# Designing a nanobody against a nematode F-box associated protein

The target is an F-box associated domain-containing protein from Caenorhabditis nigoni, possibly just one domain of it. The starting nanobody sits against a helix, a neighbouring loop and the tail of the target chain. All structures and binding outcomes here are computed predictions, and none has been measured.

Target sequence: MYIRIEIQLEQMKTILESWVAGRNREMEIGFFRIDKLTDQDHKALFSGIKTQDTQLTGVEITSFLVSTIDLHKMRFPSSTITVDIVRKSDGMRATVIEGDKRNMFVMVWSESNLRMIGQEID

Starting nanobody: QVQLVESGGGLVQAGGSLRLSCAASGFTFSKYYTWWYRQAPGKEREWVAAISGGDGRTWYADSVKGRFTISRDNAKNTVYLQMNSLKPEDTAVYYCNVIIFRGGGRFNKYWGQGTQVTVSA

Predicted complex (target, then binder):
């Protein structure tokens, strides 16, 4: 399942914290537009959430996202934040991508998502 | 063992064409996304083209769109990059790449050794 909504910074932080804590398990792909987000606010977003550097490039992530969502013209400027978060209950990984126009994407690397984009698991 | 082997590079005059091949062993291309990248001396590696697993949807960098075509031959387990209307700025080592997920969002990336393309003016 995927989510596309406009939200405030505090709501986005709550979504990420809930997912990491093992709640909101239905979220597979999330697209969020965050009104009034300043550059300083994106650092605060991950406060208290363990993050890891993603090993996927923006092009690789975009390739996967375009197959499921009509975002074929998305660009990743040098200021784009790309981080991985891990759900505590089962170790599932997701990538959080902050684009330059206050667009934020979350992609959970679940079996169902990978299958939907035509990517097998070995 | 997963392996990728690129071939088909060479020296060509501007305006010419080349067809690169990426042959796979140890996995089946039709199950995974595959990318072509290129790297010129002293420059960062840049993405060129991608093809999805399954239905074979394709995407291109703006710099090559309309000139390059990525394709896949499942019977030969090979991905191709047809390069037409070549320009000197296309000169680079070309690499193919596959990402294979292992579950839980973990993955391995595999690269070939690369094949040199040189386009003379």
């Amino acid at each position: 399942m995927y989510i596309r909504i406009e939200i405030q910074l505090e709501q986005m932080k709550t979504i990420l914290e809930s997912w990491v804590a093992g709640r909101n398990r239905e979220m597979e792909i999330g697209f969020f537009r965050i009104d009034k987000l300043t550059d300083q606010d994106h650092k605060a977003l991950f406060s208290g959430i363990k993050t890891q550097d993603t090993q996927l490039t923006g092009v690789e992530i975009t390739s996967f996202l375009v197959s499921t969502i009509d975002l074929h013209k998305m660009r990743f400027p040098s200021s784009t934040i790309t981080v991985d978060i891990v759900r505590k209950s089962d170790g599932m990984r997701a990538t959080v991508i902050e684009g330059d126009k206050r667009n934020m994407f979350v992609m959970v690397w679940s079996e169902s998502n990978l299958r939907m984009i035509g990517q097998e698991i070995d | 063992q997963v392996q990728l082997v690129e071939s088909g590079g060479g020296l060509v005059q501007a305006g010419g064409s080349l067809r690169l091949s990426c042959a796979a062993s140890g996995f089946t291309f039709s199950k995974y996304y595959t990318w072509w990248y290129r790297q010129a001396p002293g420059k960062e590696r840049e993405w060129v083209a991608a093809i999805s697993g399954g239905d074979g949807r394709t995407w291109y960098a703006d710099s090559v769109k309309g000139r390059f075509t990525i394709s896949r031959d499942n019977a030969k387990n090979t991905v191709y990059l047809q390069m037409n209307s070549l320009k000197p700025e296309d000169t680079a080592v070309y690499y193919c790449n596959v990402i294979i997920f292992r579950g839980g969002g973990r993955f391995n990336k595999y690269w070939g050794q690369g094949t040199q393309v040189t386009v003379s003016a």

Numbering runs sequentially along each chain, without an antibody scheme. Swaps are always in the nanobody, whose binding loops are CDR1, CDR2 and CDR3. Each trial modifies the current lead, the best design so far.

## Y32R + R106S

Would this variant bind better or worse than the start? Better, by prediction, and it becomes the current lead.

In CDR1, Y32 rests against target Q119 and E120. Arginine instead hydrogen-bonds to Q119 and forms a salt bridge with target D122, which plausibly suits this acidic tail. In CDR3, serine gives up R106's faint contact with target R93. Either swap could contribute.

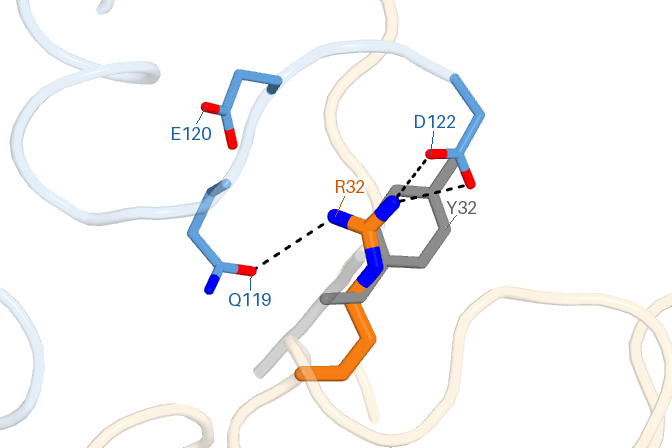
Y32R beside target Q119, E120 and D122, with the old side chain gray, the new one orange and target residues blue. Only one of the repeated predictions is pictured each time, with dashes for its possible hydrogen bonds; the discussion ignores those that don't recur across predictions.

## G53S + F107R

Is this a poorer binder than the current lead? Yes, far poorer in the prediction.

G53 in CDR2 has no stable contact, while F107 in CDR3 lies against target Q55 and L56. The variant cannot be placed reliably, so contacts cannot tell us which swap is responsible.

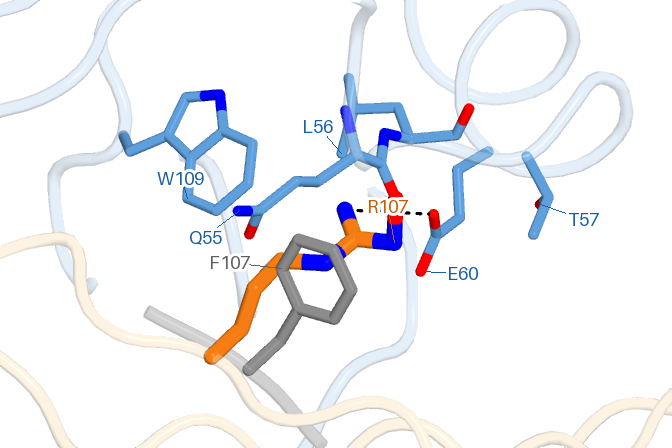
F107R with target Q55, L56, T57, E60 and W109.

## W35Y + G104T

Does this pair raise binding? No, it lowers predicted binding.

W35 in CDR1 covers target E60, S63 and F64. The smaller tyrosine keeps the E60 contact and a hydrogen bond to S63 but loses packing against S63 and F64, a plausible cost. T104 in CDR3 retains glycine's backbone bond to target R93 and adds contact with target M92.

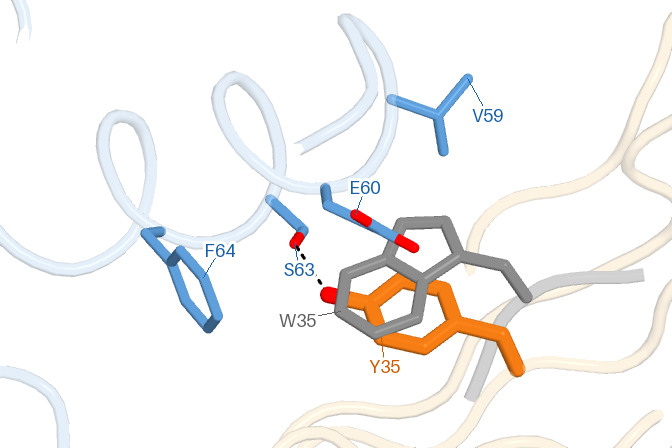
W35Y with target V59, E60, S63 and F64.

## Y33L + G104A

Do these swaps weaken the interaction? Yes, the modelled interaction weakens.

Leucine keeps Y33's packing on target S63 and F64 and gains a backbone bond to target Q119, but loses the packing on Q119 and the hydrogen bond to target S67. This CDR1 position may need a large ring. A104 keeps the bond to target R93 and touches target M92.

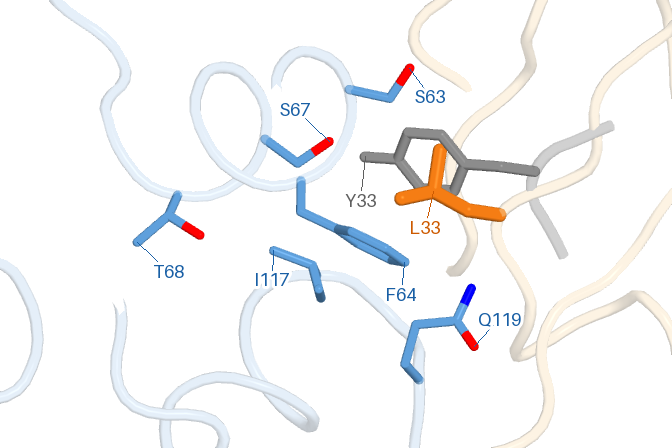
Y33L with target S63, F64, S67 and Q119.

## Y33W + G103R

Should we expect better or worse binding here? The prediction is for better, and the current lead takes on both swaps.

W33 trades tyrosine's hydrogen bond to target S67 for packing there, and bonds to the backbone of target I117, linking helix and tail. In CDR3, G103 only grazes target I121, whereas arginine forms a salt bridge with target E111. Broader packing and charge pairing may both help.

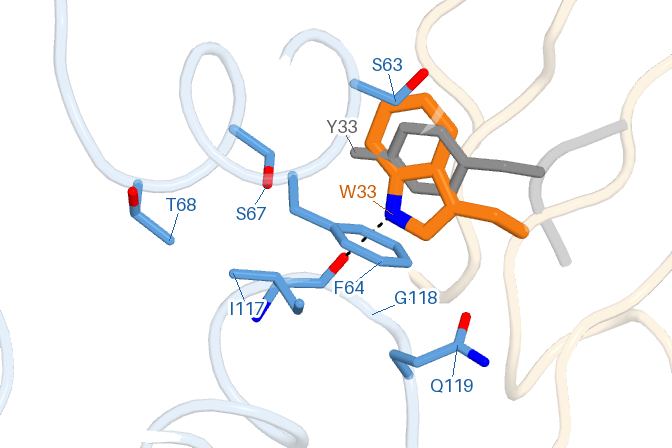
Y33W with target S63, F64, S67, I117 and Q119.

## W33Y + G53S + R103L + F107V

Is this variant a poorer binder? Yes, it is predicted to be.

Y33 loses tryptophan's contacts with target S67 and I117. L103 exchanges the salt bridge to target E111 for packing on target I121, and S53 loses the backbone bond that glycine now makes with target G118. V107 still touches target Q55 and L56, so the other three swaps look likelier culprits.

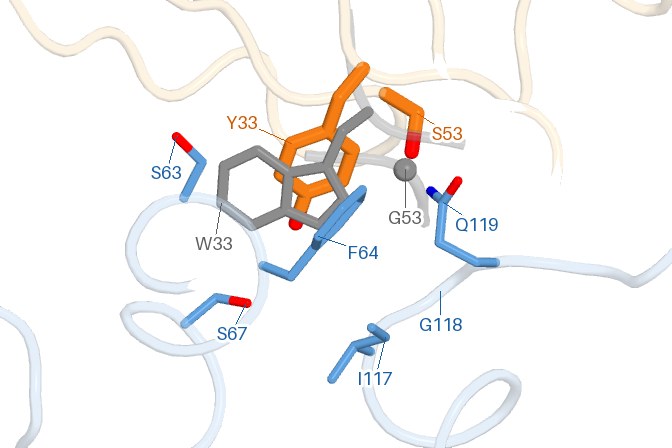
W33Y and G53S with target S67, I117, G118 and Q119.

## W33Y + R103F + G104L + K109H

Does this set improve binding? No, computed binding falls sharply.

No reliable complex emerges. The swaps remove W33's broad ring and two CDR3 salt bridges, R103 to target E111 and K109 to target E60, while enlarging G104. Phenylalanine is uncharged and histidine mostly so, making lost charge pairing one possible cause.

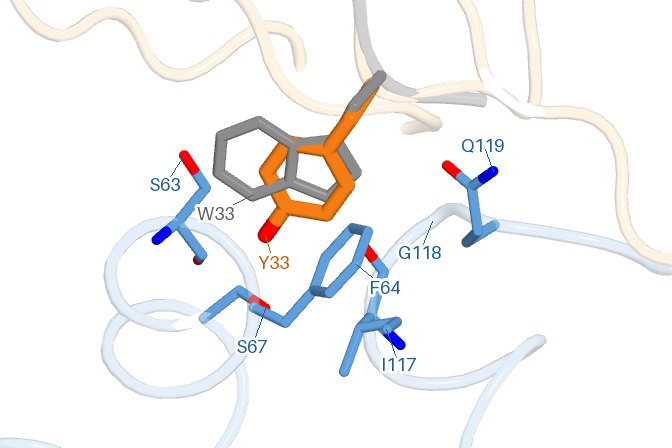
W33Y, laid onto the earlier design's pose, with target S63, F64, S67 and I117.

## G53I + I99Y + F101Y + K109R

Does the interaction weaken with these four? Yes, greatly, according to the prediction.

F101 in CDR3 nestles among target F64, W109, L114 and Q119. Tyrosine keeps only L114 of these and shifts toward target I121, perhaps because its hydroxyl suits the hydrophobic patch poorly. R109 loses the salt bridge to target E60, and I53 the backbone bond to target G118. Y99 in CDR3 adds hydrogen bonds to target Q55 and E60 without rescuing the variant.

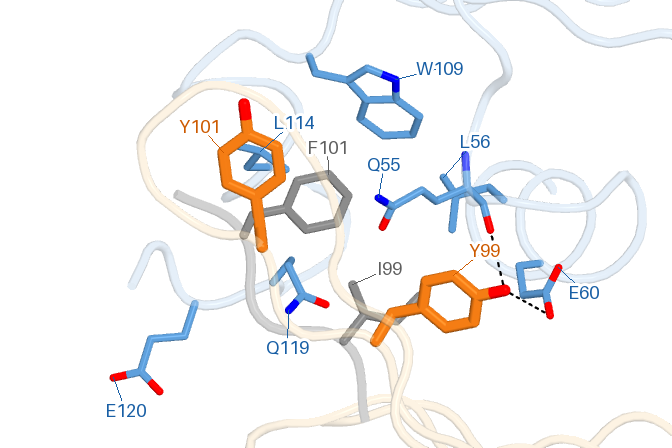
F101Y and I99Y with target Q55, E60, W109 and L114.

## N97D + R102K + F107R + K109R

With these CDR3 swaps, would the nanobody hold the target more tightly or less? Much less tightly, as modelled.

The variant has no dependable placement, so the cause stays open. In the current lead, N97 lies near target E60, where aspartate might be repelled, and K109 pairs with that same glutamate. R102 only brushes target I121, and F107 rests on target Q55 and L56.

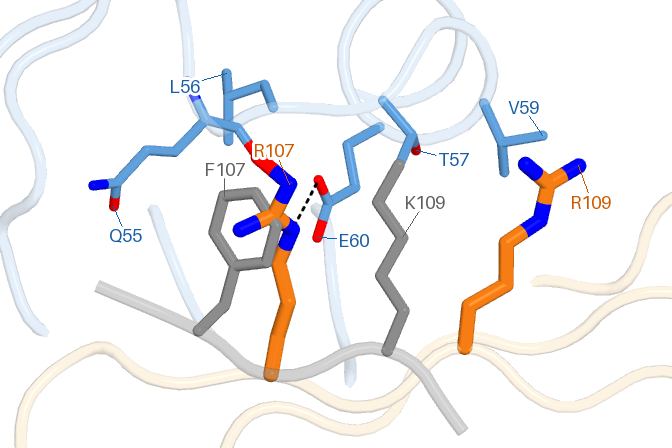
F107R and K109R with target Q55, L56 and E60.

## K31R + R32Y + W33Y + F107G

Is the result a poorer binder? Yes, a far poorer one is expected.

Along CDR1, R31 loses lysine's backbone bond to target E120, Y32 loses the salt bridge to target D122, and Y33 no longer packs on target S67 or Q119. G107 has no side chain to cover target L56. The grip probably loosens in several places at once.

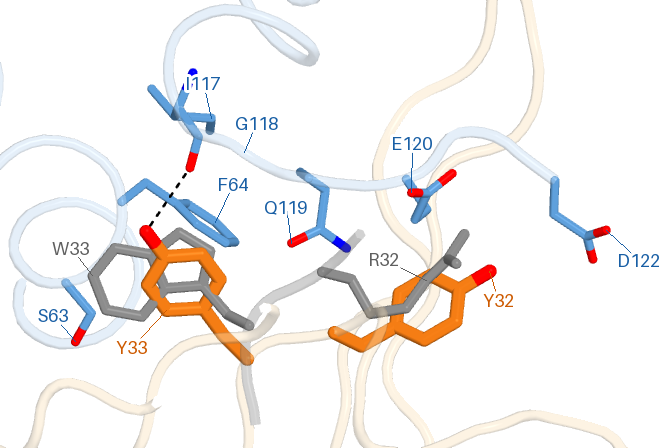
W33Y and R32Y with target F64, I117, Q119, E120 and D122.

## F27W + G53T + G54A + F101P

Does this combination raise binding? It does not; predicted binding drops steeply.

Proline lacks F101's aromatic ring and loses target F64 and W109, lying along the tail instead. That may be the main cost. T53 still bonds to target G118, A54 in CDR2 grazes it, and W27 in CDR1 loses phenylalanine's faint contact with target D122.

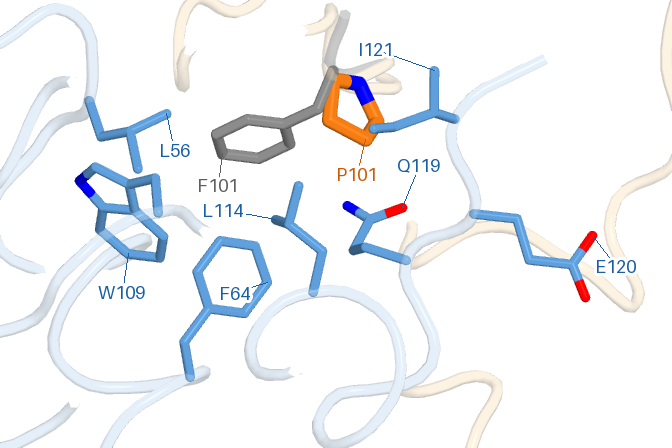
F101P with target F64, W109, L114 and Q119.

## R32D + R57T + I99N + G105W

Do these swaps weaken the interaction? Yes, severely in the computation.

With no credible complex, we can only reason from the current lead. D32 would put a negative charge beside target E120 and D122. The other swaps shorten R57 in CDR2, which bonds to target S67, make I99 polar beside target E60, and add bulk near target R93 and W109.

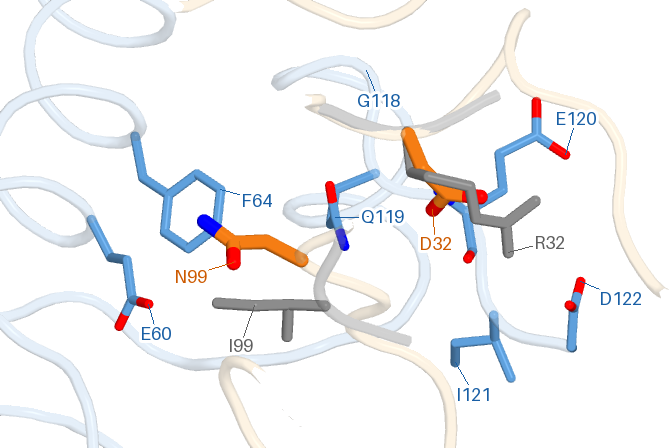
I99N and R32D, laid onto the earlier design's pose, with target E60, Q119, E120 and D122.

## D55G + G104Y

Would this variant bind better or worse? Neither: predicted binding is about the same, and the current lead stays.

Position 55 in CDR2 has no stable contact either way. Y104 keeps the backbone bond to target R93 and adds packing on target D90 and M92, while some nanobody contacts with the tail disappear. Position 104 apparently has room for a large side chain.

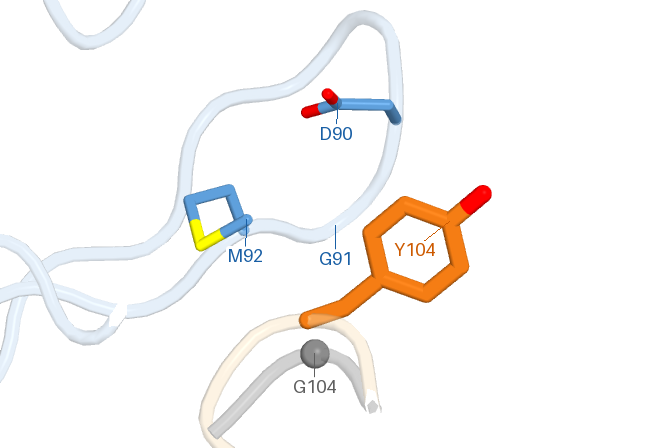
G104Y with target D90, G91 and M92.

## I99M + F101Y

Is this a poorer binder than the current lead? Yes, by a large predicted margin.

M99 keeps isoleucine's contact with target E60 and adds target L56 and F64. Y101 again loses target F64 and W109, and nanobody K31 loses its hold on target E120. The recurring pattern points toward F101Y, although that swap is never tested alone.

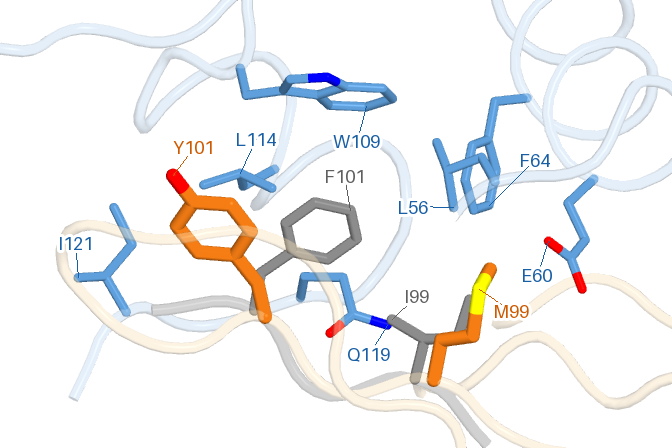
F101Y and I99M with target L56, F64, W109 and L114.

## G54K + D55G + I100V + F107R

Does this set raise binding? It does in the prediction, and it becomes the current lead.

R107 keeps phenylalanine's packing on target L56, bonds to the backbone of target T54 and forms a salt bridge with target D84, despite the positive target R93 nearby. K54 and G55 make no stable contacts, and V100 in CDR3 loses isoleucine's light touch on the tail. R107 is the likeliest contributor, though it is not isolated. Its two earlier setbacks may reflect the accompanying swaps or the surrounding sequence.

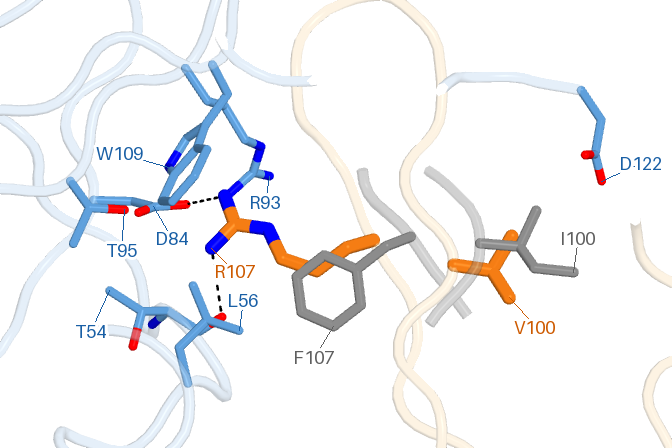
F107R and I100V with target T54, L56, D84, R93 and D122.

## What this target wants

The best design carries Y32R + Y33W + G54K + D55G + I100V + G103R + R106S + F107R. It is predicted to bind far better than the start, with a confidently modelled interface.

Final nanobody: QVQLVESGGGLVQAGGSLRLSCAASGFTFSKRWTWWYRQAPGKEREWVAAISGKGGRTWYADSVKGRFTISRDNAKNTVYLQMNSLKPEDTAVYYCNVIVFRRGGSRNKYWGQGTQVTVSA

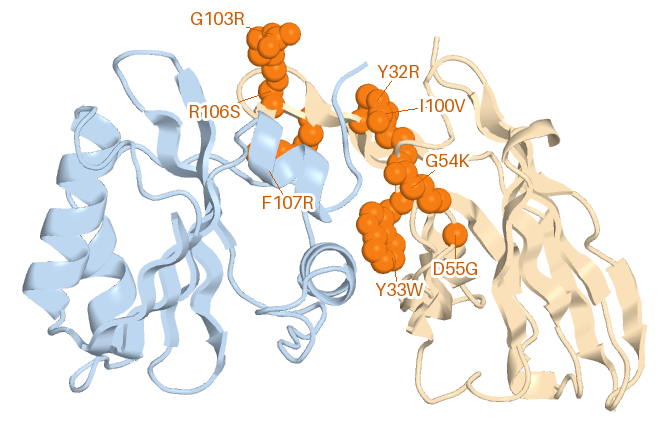
The whole final complex, with the target pale blue, the nanobody pale orange and side chains that differ from the start as orange spheres.

The predictions favor an aromatic core: nanobody W33 and W35 over the target helix around S63 and F64, and nanobody F101 against target F64, W109 and L114, with I99 alongside. Around it they favor positive side chains facing target acids: R32 with D122, R103 with E111, R107 with D84 and K109 with E60. Backbone bonds from nanobody 33 and 99 to target Q119, and from nanobody 104 to target R93, complete the interface.

They disfavor smaller side chains at nanobody 33 and 35, tyrosine or proline at 101, and removing or reversing those positive charges. Every variant replacing G53 or K109 also fares worse. Because swaps always come in groups, each preference for a single position remains an inference.